# Mutating a nanobody against a Bacillus methyltransferase

The target is a class I SAM-dependent methyltransferase from Bacillus.

Target sequence: MRKHGEQYDKVLSVNNFTIWDDPKTGLLNLYHTLKPGGKLVIVMQPREKGADASRTKEMGENILNDLQFAGFDHFSVEYEEIRPTLAVCVTAKKPRSE

Starting nanobody, numbered sequentially along the chain: QVQLQESGGGLVQAGGSLRLSCAASGRTFSDLSMGWFRQAPGKEREFVTAITWSGSFRNYADSVKGRFTISRDNAKNTAYLQMNSLKPEDTAVYYCAGLENVYPYDENADYYWGQGTQVTVSS

A model of the two together, with the target as the first chain:
């Protein structure tokens, strides 16, 4: 980590969000770790046999709901066509003032 | 191509309610995330609310939380904005917005836009 003043200006989670024991608690912990205005990026791609784009879109909406519950705002969702199936990138920010 | 048409605007007294509709034609509506933006005279267009394609996620600007509700009916290719407890500062042209595979959150993105519907709230 090179940026001055970042104790975690942003956090990236790749393909491990759904394997957490408690994703809602995990997101609350990340929320408290981020600076006000800090950015969280979550990238997920389904790995199970038979997964398709519909599964990826479902993941994206579930991530959005969990992020909103944890208190994040400024949501962004993008989907990318990457083999073997669609990937989702969800971005959100911790509010600057509480 | 997607065409969006708003309806339901009008004049209402403070404390009143209106329901806006946004009817879509062209592309498959169920692939779109939908949003509402508004622009008051002399101001920049601002985010009001948005809903994902399935309807399972919604968010609201702080200024409208608890008063406005977004919904969608994918069978009718229509998104709705229920506006309750209206205030004079809600006076604006309301625009429906939609985009495939992107959640609408930024007034400057390349959304499909409706033509707008005027909402005027008198005191």
């Amino acid at each position: 980590m090179r940026k001055h003043g970042e104790q975690y200006d942003k956090v990236l989670s790749v393909n491990n969000f759904t394997i957490w024991d408690d994703p809602k608690t995990g997101l609350l912990n990340l929320y408290h770790t981020l600076k006000p205005g800090g950015k969280l990026v979550i990238v997920m791609q389904p790995r199970e046999k038979g997964a398709d784009a519909s599964r990826t879109k479902e993941m994206g909406e579930n991530i959005l709901n969990d992020l909103q519950f944890a208190g994040f705002d400024h949501f962004s969702v993008e989907y990318e066509e990457i083999r073997p199936t669609l990937a989702v990138c969800v971005t959100a920010k911790k509010p600057r003032s509480e | 191509q997607v065409q969006l048409q708003e309806s339901g605007g009008g004049l209402v007294q403070a404390g009143g309610s209106l329901r806006l509709s946004c009817a879509a034609s062209g592309r498959t509506f169920s692939d779109l995330s939908m949003g509402w933006f508004r622009q008051a005279p002399g101001k920049e267009r601002e985010f009001v609310t948005a809903i994902t394609w399935s309807g399972s996620f919604r968010n609201y600007a702080d200024s409208v939380k608890g008063r406005f509700t977004i919904s969608r009916d994918n069978a009718k290719n229509t998104a709705y904005l229920q506006m309750n407890s209206l205030k004079p500062e809600d006076t604006a042209v309301y625009y429906c917005a939609g985009l495939e595979n992107v959640y609408p959150y930024d007034e400057n993105a390349d959304y499909y836009w409706g033509q707008g519907t005027q909402v005027t709230v008198s005191s």

All structures and binding effects described here are computed, and none is measured.

## 1. T52S, S54G and S56G

In the binder's CDR2 loop, Thr52, Ser54 and Ser56 all hydrogen-bond to target Glu61. What happens when T52S, S54G and S56G trim them together?

Predicted binding is about the same, and the starting design stays. Ser52 keeps its bond and both glycines reach Glu61 through their backbones, which may compensate for the missing hydroxyls. Binder Trp53 gains contact with target Val77, while it and binder Asn101 lose hydrogen bonds.

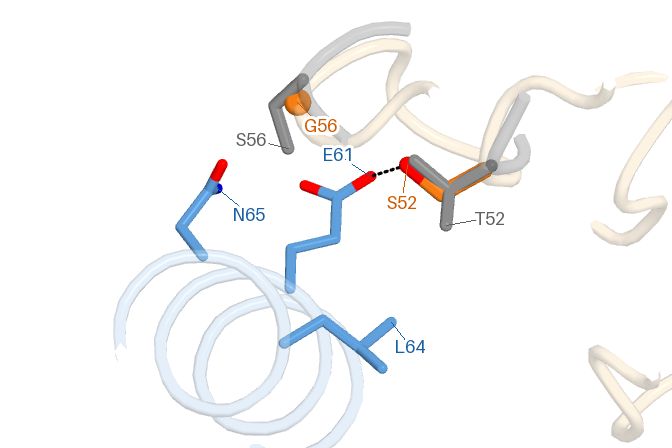
S56G and T52S beside target Glu61, Leu64 and Asn65, with old side chains gray, new ones orange and target residues blue. These views use one predicted model apiece and draw its polar contacts as dashes; only those that persist from model to model count as bonds in the text.

## 2. N101W

In CDR3, binder Asn101 hydrogen-bonds to target Lys57 and rests against Tyr79. How does N101W fare?

It is a poorer predicted binder, with no reliable placement on the target. Tryptophan may be too bulky for this spot.

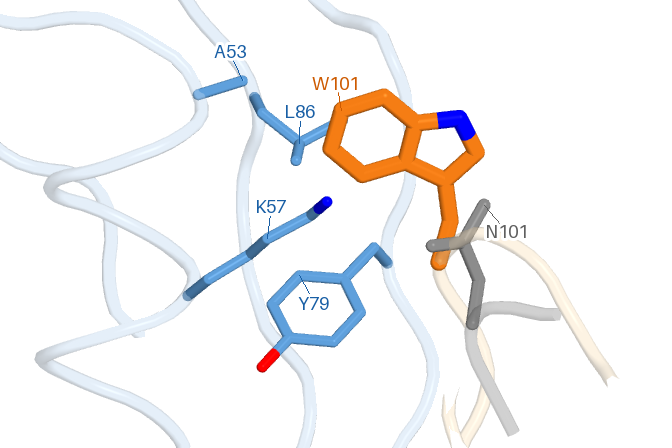
N101W with target Ala53, Lys57, Tyr79 and Leu86.

## 3. L99M and N101R

Binder Leu99 has no lasting target contact, while Asn101 meets target Lys57 and Tyr79. What do L99M and N101R do together?

They bring a predicted loss and leave the binding geometry uncertain. Arginine near the positive Lys57 could be repelled, though its effect cannot be separated from the methionine's.

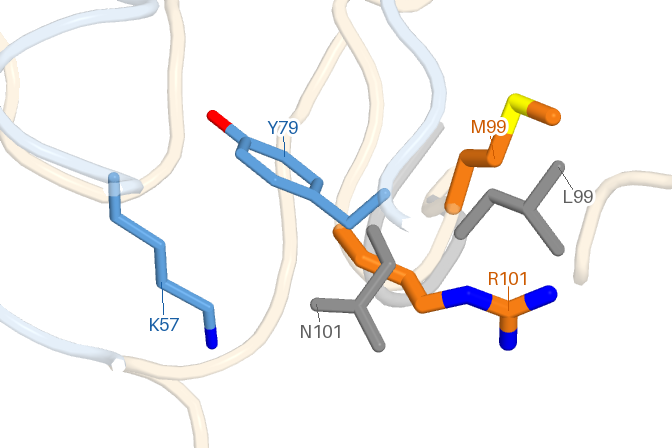
N101R and L99M, overlaid on the earlier design's pose, with target Lys57 and Tyr79.

## 4. Y105L

Binder Tyr105 lies against target Phe75 and Ser76. What follows when Y105L swaps its ring for a branched chain?

The mutant scores below the starting design. Its contacts cannot be assigned with confidence, but a flat ring may suit this position better than leucine does.

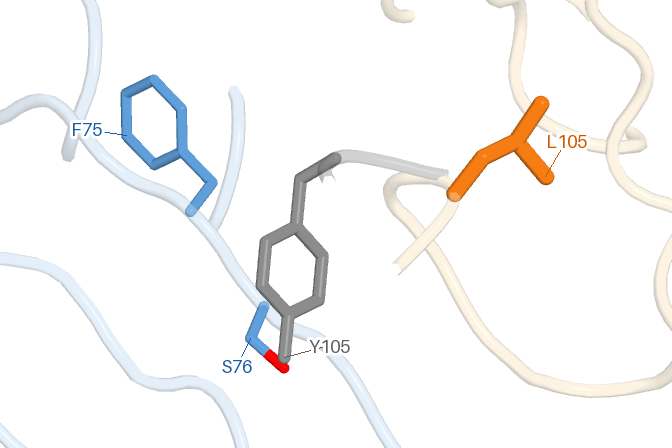
Y105L beside target Phe75 and Ser76.

## 5. F57L

Binder Phe57, in CDR2, nestles against Leu64, Asn65 and Gln68 of a target helix and Phe75 of a target loop. What is the effect of F57L?

The result is a predicted loss, without a dependable pose. Leucine is hydrophobic too, but probably covers this patch less fully.

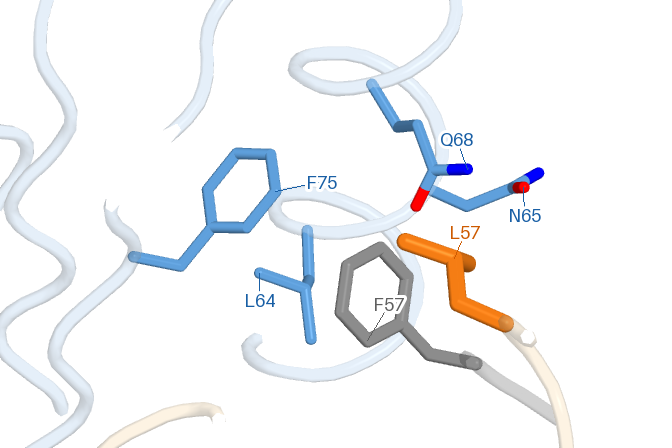
F57L with target Leu64, Asn65, Gln68 and Phe75.

## 6. D31I and V102S

Binder Asp31, in CDR1, only grazes target Lys57, and binder Val102 brushes target Val77. How does a mutant with D31I and V102S compare?

It scores level with the starting design and is not kept. Ile31 makes no stable contact. Ser102 hydrogen-bonds to the Val77 backbone, but binder Asn101 lets go of target Lys57 and Tyr79, so the changes may cancel.

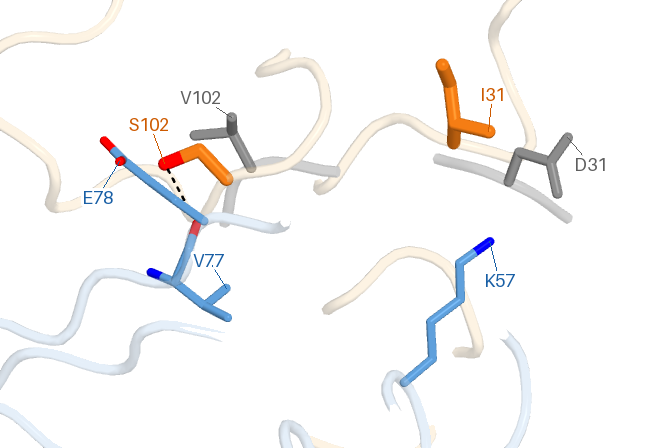
V102S and D31I with target Lys57, Val77 and Glu78.

## 7. F57Q

Binder Phe57 touches polar Asn65 and Gln68 on the target as well as nonpolar Leu64 and Phe75. What happens when F57Q offers them an amide?

This is a poorer predicted binder, and its position on the target is unclear. Any hydrogen bonds glutamine could make probably do not repay the lost hydrophobic packing.

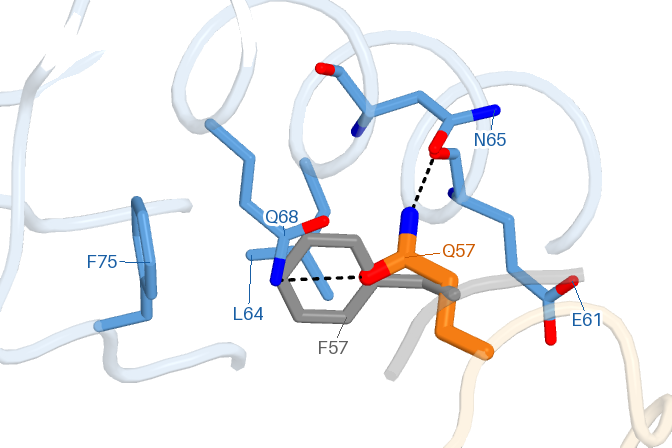
F57Q among target Glu61, Leu64, Asn65, Gln68 and Phe75.

## 8. F57Y

F57Y keeps the binder ring that meets the target helix and Phe75, and adds a hydroxyl. Where does this mutant land?

It scores below the starting design, with no trustworthy pose. The hydroxyl may crowd the site or be buried without a partner. Together with leucine and glutamine, this suggests a close fit to phenylalanine.

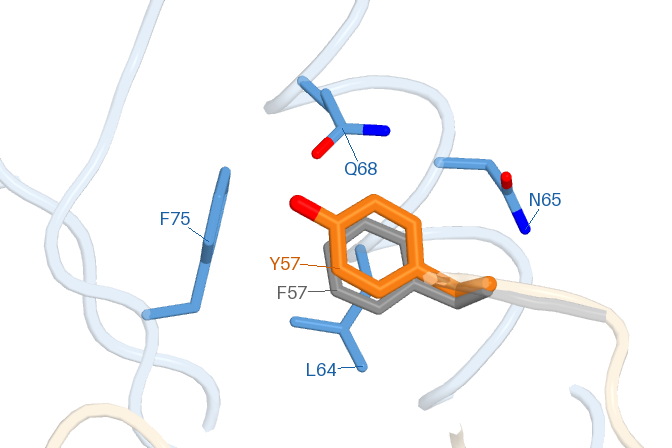
F57Y, overlaid on the earlier design's pose, with target Leu64, Asn65, Gln68 and Phe75.

## 9. S56P

Binder Ser56 hydrogen-bonds to target Glu61 and, through its backbone, to Asn65. What does S56P do?

It causes a predicted loss, and the mutant cannot be placed reliably. Unlike serine and glycine, proline has no backbone NH to donate, and its ring may also distort the turn.

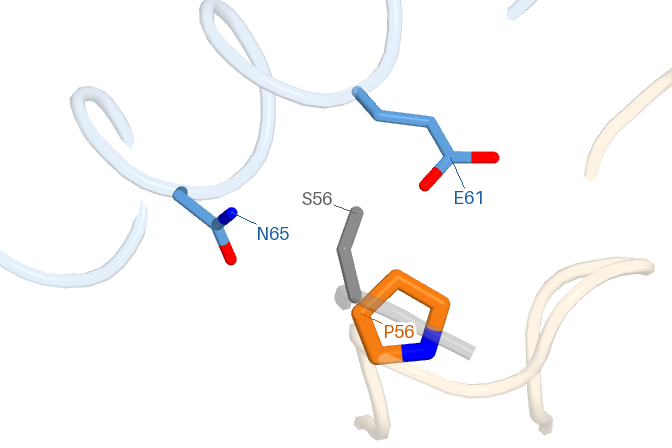
S56P beside target Glu61 and Asn65.

## 10. P104N

Binder Pro104 sits between two contacting tyrosines in CDR3 but has no consistent target contact itself. How does P104N fare?

It is a better predicted binder and becomes the best design so far. Asn104 settles against target His74, although binder Asn101 loses its contacts with target Lys57 and Tyr79. The new contact, a freer backbone or both may explain the gain.

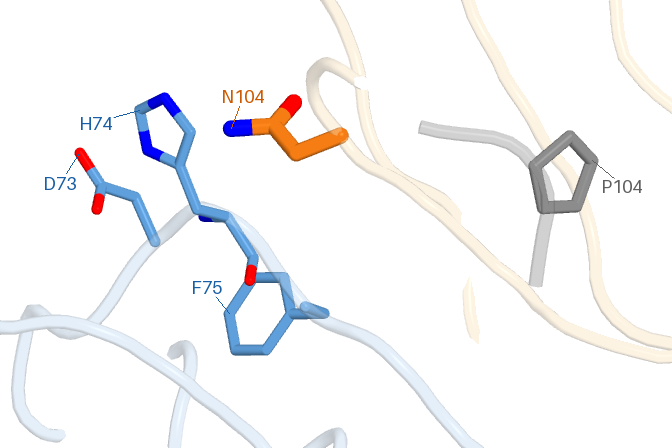
P104N with target Asp73, His74 and Phe75, the earlier binder overlaid on the mutant's pose.

## 11. L99E

With Asn104 in place, binder Leu99 still has no regular partner on the target. What comes of adding a negative charge with L99E?

The prediction is essentially unchanged, and the mutation is dropped. Glu99 finds no partner either, which likely explains the indifference.

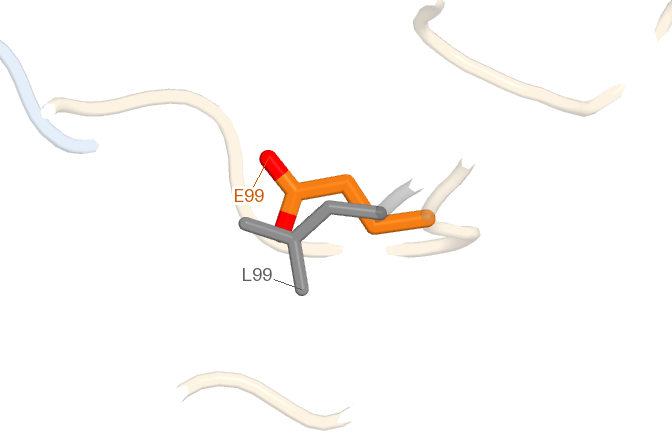
L99E, with no target residue near enough to draw.

## 12. N104V

Binder Asn104 leans on target His74. What happens when N104V puts a similarly sized, nonpolar side chain there?

The mutant scores far below the best design so far, and its pose is uncertain. Valine branches close to the backbone and may resist a turn shape that asparagine adopts easily.

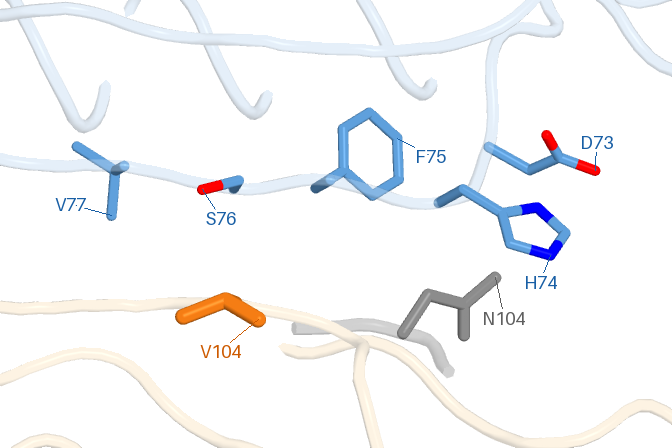
N104V, overlaid on the earlier design's pose, with target Asp73 through Val77.

## 13. V102G and D106E

Binder Val102 now skims target Phe75, Ser76 and Val77, while binder Asp106 has no persistent contact. What do V102G and D106E bring?

They give a predicted gain, and both are carried forward. Gly102 only brushes target Val77 and Tyr79, and Glu106 has no firm contact. However, binder Tyr103 gains packing against target Phe75, and binder Tyr105 forms a backbone-to-backbone hydrogen bond with the same residue. The loop may be seating itself better, though neither mutation can take the credit alone.

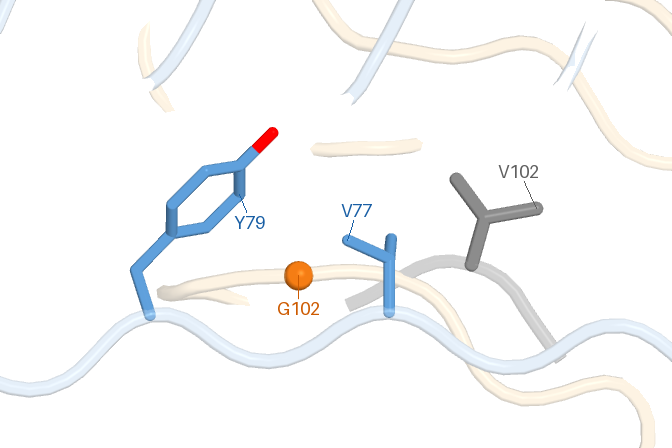
V102G with target Val77 and Tyr79, the earlier binder overlaid on the mutant's pose.

## 14. S56G, Y103F and Y105F

Binder Ser56 bonds to target Glu61 and Asn65. Binder Tyr103 touches target Phe75 and pairs backbones with Val77, while binder Tyr105 touches target His74 and pairs backbones with Phe75. What follows when S56G, Y103F and Y105F remove their hydroxyls?

This mutant scores above the best design so far and replaces it. Gly56 bonds to Glu61 and Asn65 through its backbone. Phe103 keeps its backbone pairing and covers both Phe75 and Val77, whereas Phe105 only grazes Phe75.

Elsewhere, binder Glu106 lies against target His74 and bonds to its backbone, binder Trp53 gains contact with target Glu61, and binder Asn59 loses a bond to target Gln68. Closer nonpolar packing at position 103 may contribute, but no mutation here is tested alone.

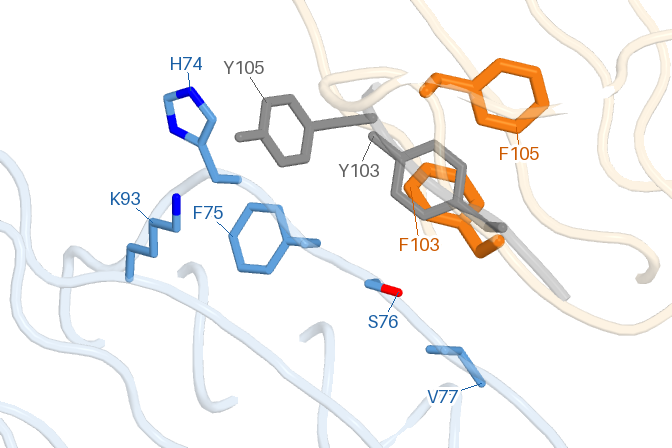
Y103F and Y105F with target His74, Phe75, Ser76, Val77 and Lys93.

## 15. T52F

Binder Thr52 sits against target Glu61 and hydrogen-bonds to it. What is the effect of T52F?

The predicted loss is large. Phe52 touches target Glu61 and Leu64 but cannot make the hydrogen bond. Binder Trp53 loses its packing against Glu61, and a salt bridge from binder Glu107 to target Lys93 disappears. The ring probably deprives Glu61 of a polar partner and shifts the wider interface.

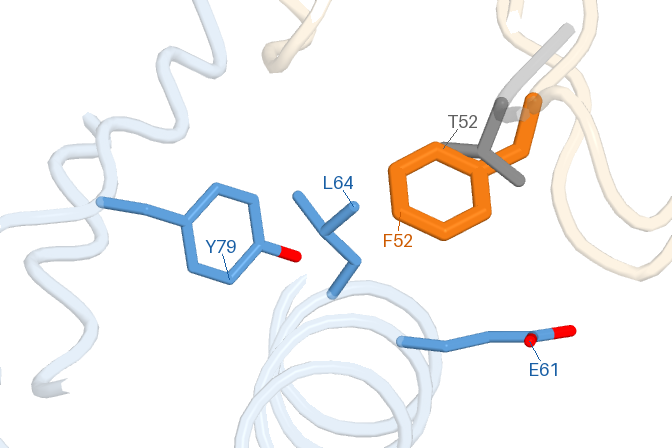
T52F beside target Glu61, Leu64 and Tyr79.

## 16. T52V and F103W

Binder Thr52 bonds to target Glu61, and binder Phe103 covers target Phe75 and Val77. What happens when T52V replaces the hydroxyl with a methyl and F103W enlarges the ring?

The mutant is a far poorer predicted binder. Val52 touches Glu61 without bonding to it, and Trp103 keeps the backbone pairing but loses the packing. Binder Glu106 loses its bond to target His74, and binder Glu107 its salt bridge to target Lys93. The missing hydroxyl, the larger ring or both could be responsible.

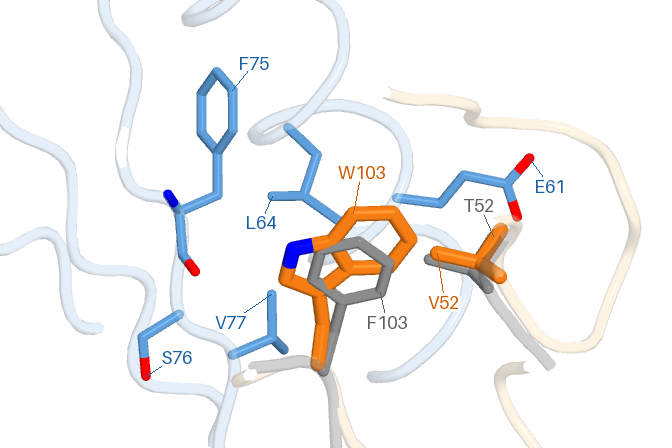
F103W and T52V with target Glu61, Leu64, Phe75, Ser76 and Val77.

## What this target wants from a binder

The best design overall is mutant 14, which carries S56G, V102G, Y103F, P104N, Y105F and D106E. It is a far better predicted binder than the start, and its interface is modelled with moderate confidence.

Final sequence: QVQLQESGGGLVQAGGSLRLSCAASGRTFSDLSMGWFRQAPGKEREFVTAITWSGGFRNYADSVKGRFTISRDNAKNTAYLQMNSLKPEDTAVYYCAGLENGFNFEENADYYWGQGTQVTVSS

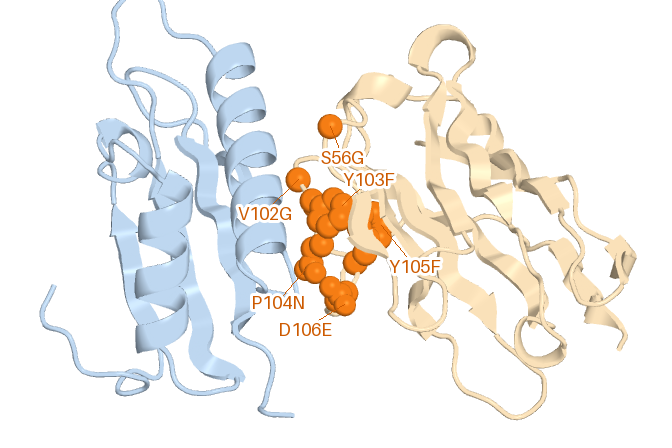
The whole final complex, with the target pale blue, the binder pale orange and side chains that differ from the start as orange spheres.

At the target helix, the predictions favor small hydrogen-bond donors around Glu61, supplied by binder Thr52, Ser54 and the Gly56 backbone, with Trp53 packed alongside. Binder position 57 prefers phenylalanine, which spans target Leu64, Asn65, Gln68 and Phe75.

Along target His74 to Val77, they favor a CDR3 in which Phe103 provides both ring packing and backbone pairing. Binder Asn104, which ends up against target Ser76, is the only mutation to give a predicted gain by itself. Binder Gly102, Phe105 and Glu106 are supported only in combinations, as are Gly56 and Phe103. The acidic Glu106 and Glu107 complete the interface at target His74 and Lys93.

The predictions argue against bulky side chains at binder positions 52 and 101, proline at 56, leucine, glutamine or tyrosine at 57, valine at 104, leucine at 105, and T52V combined with F103W.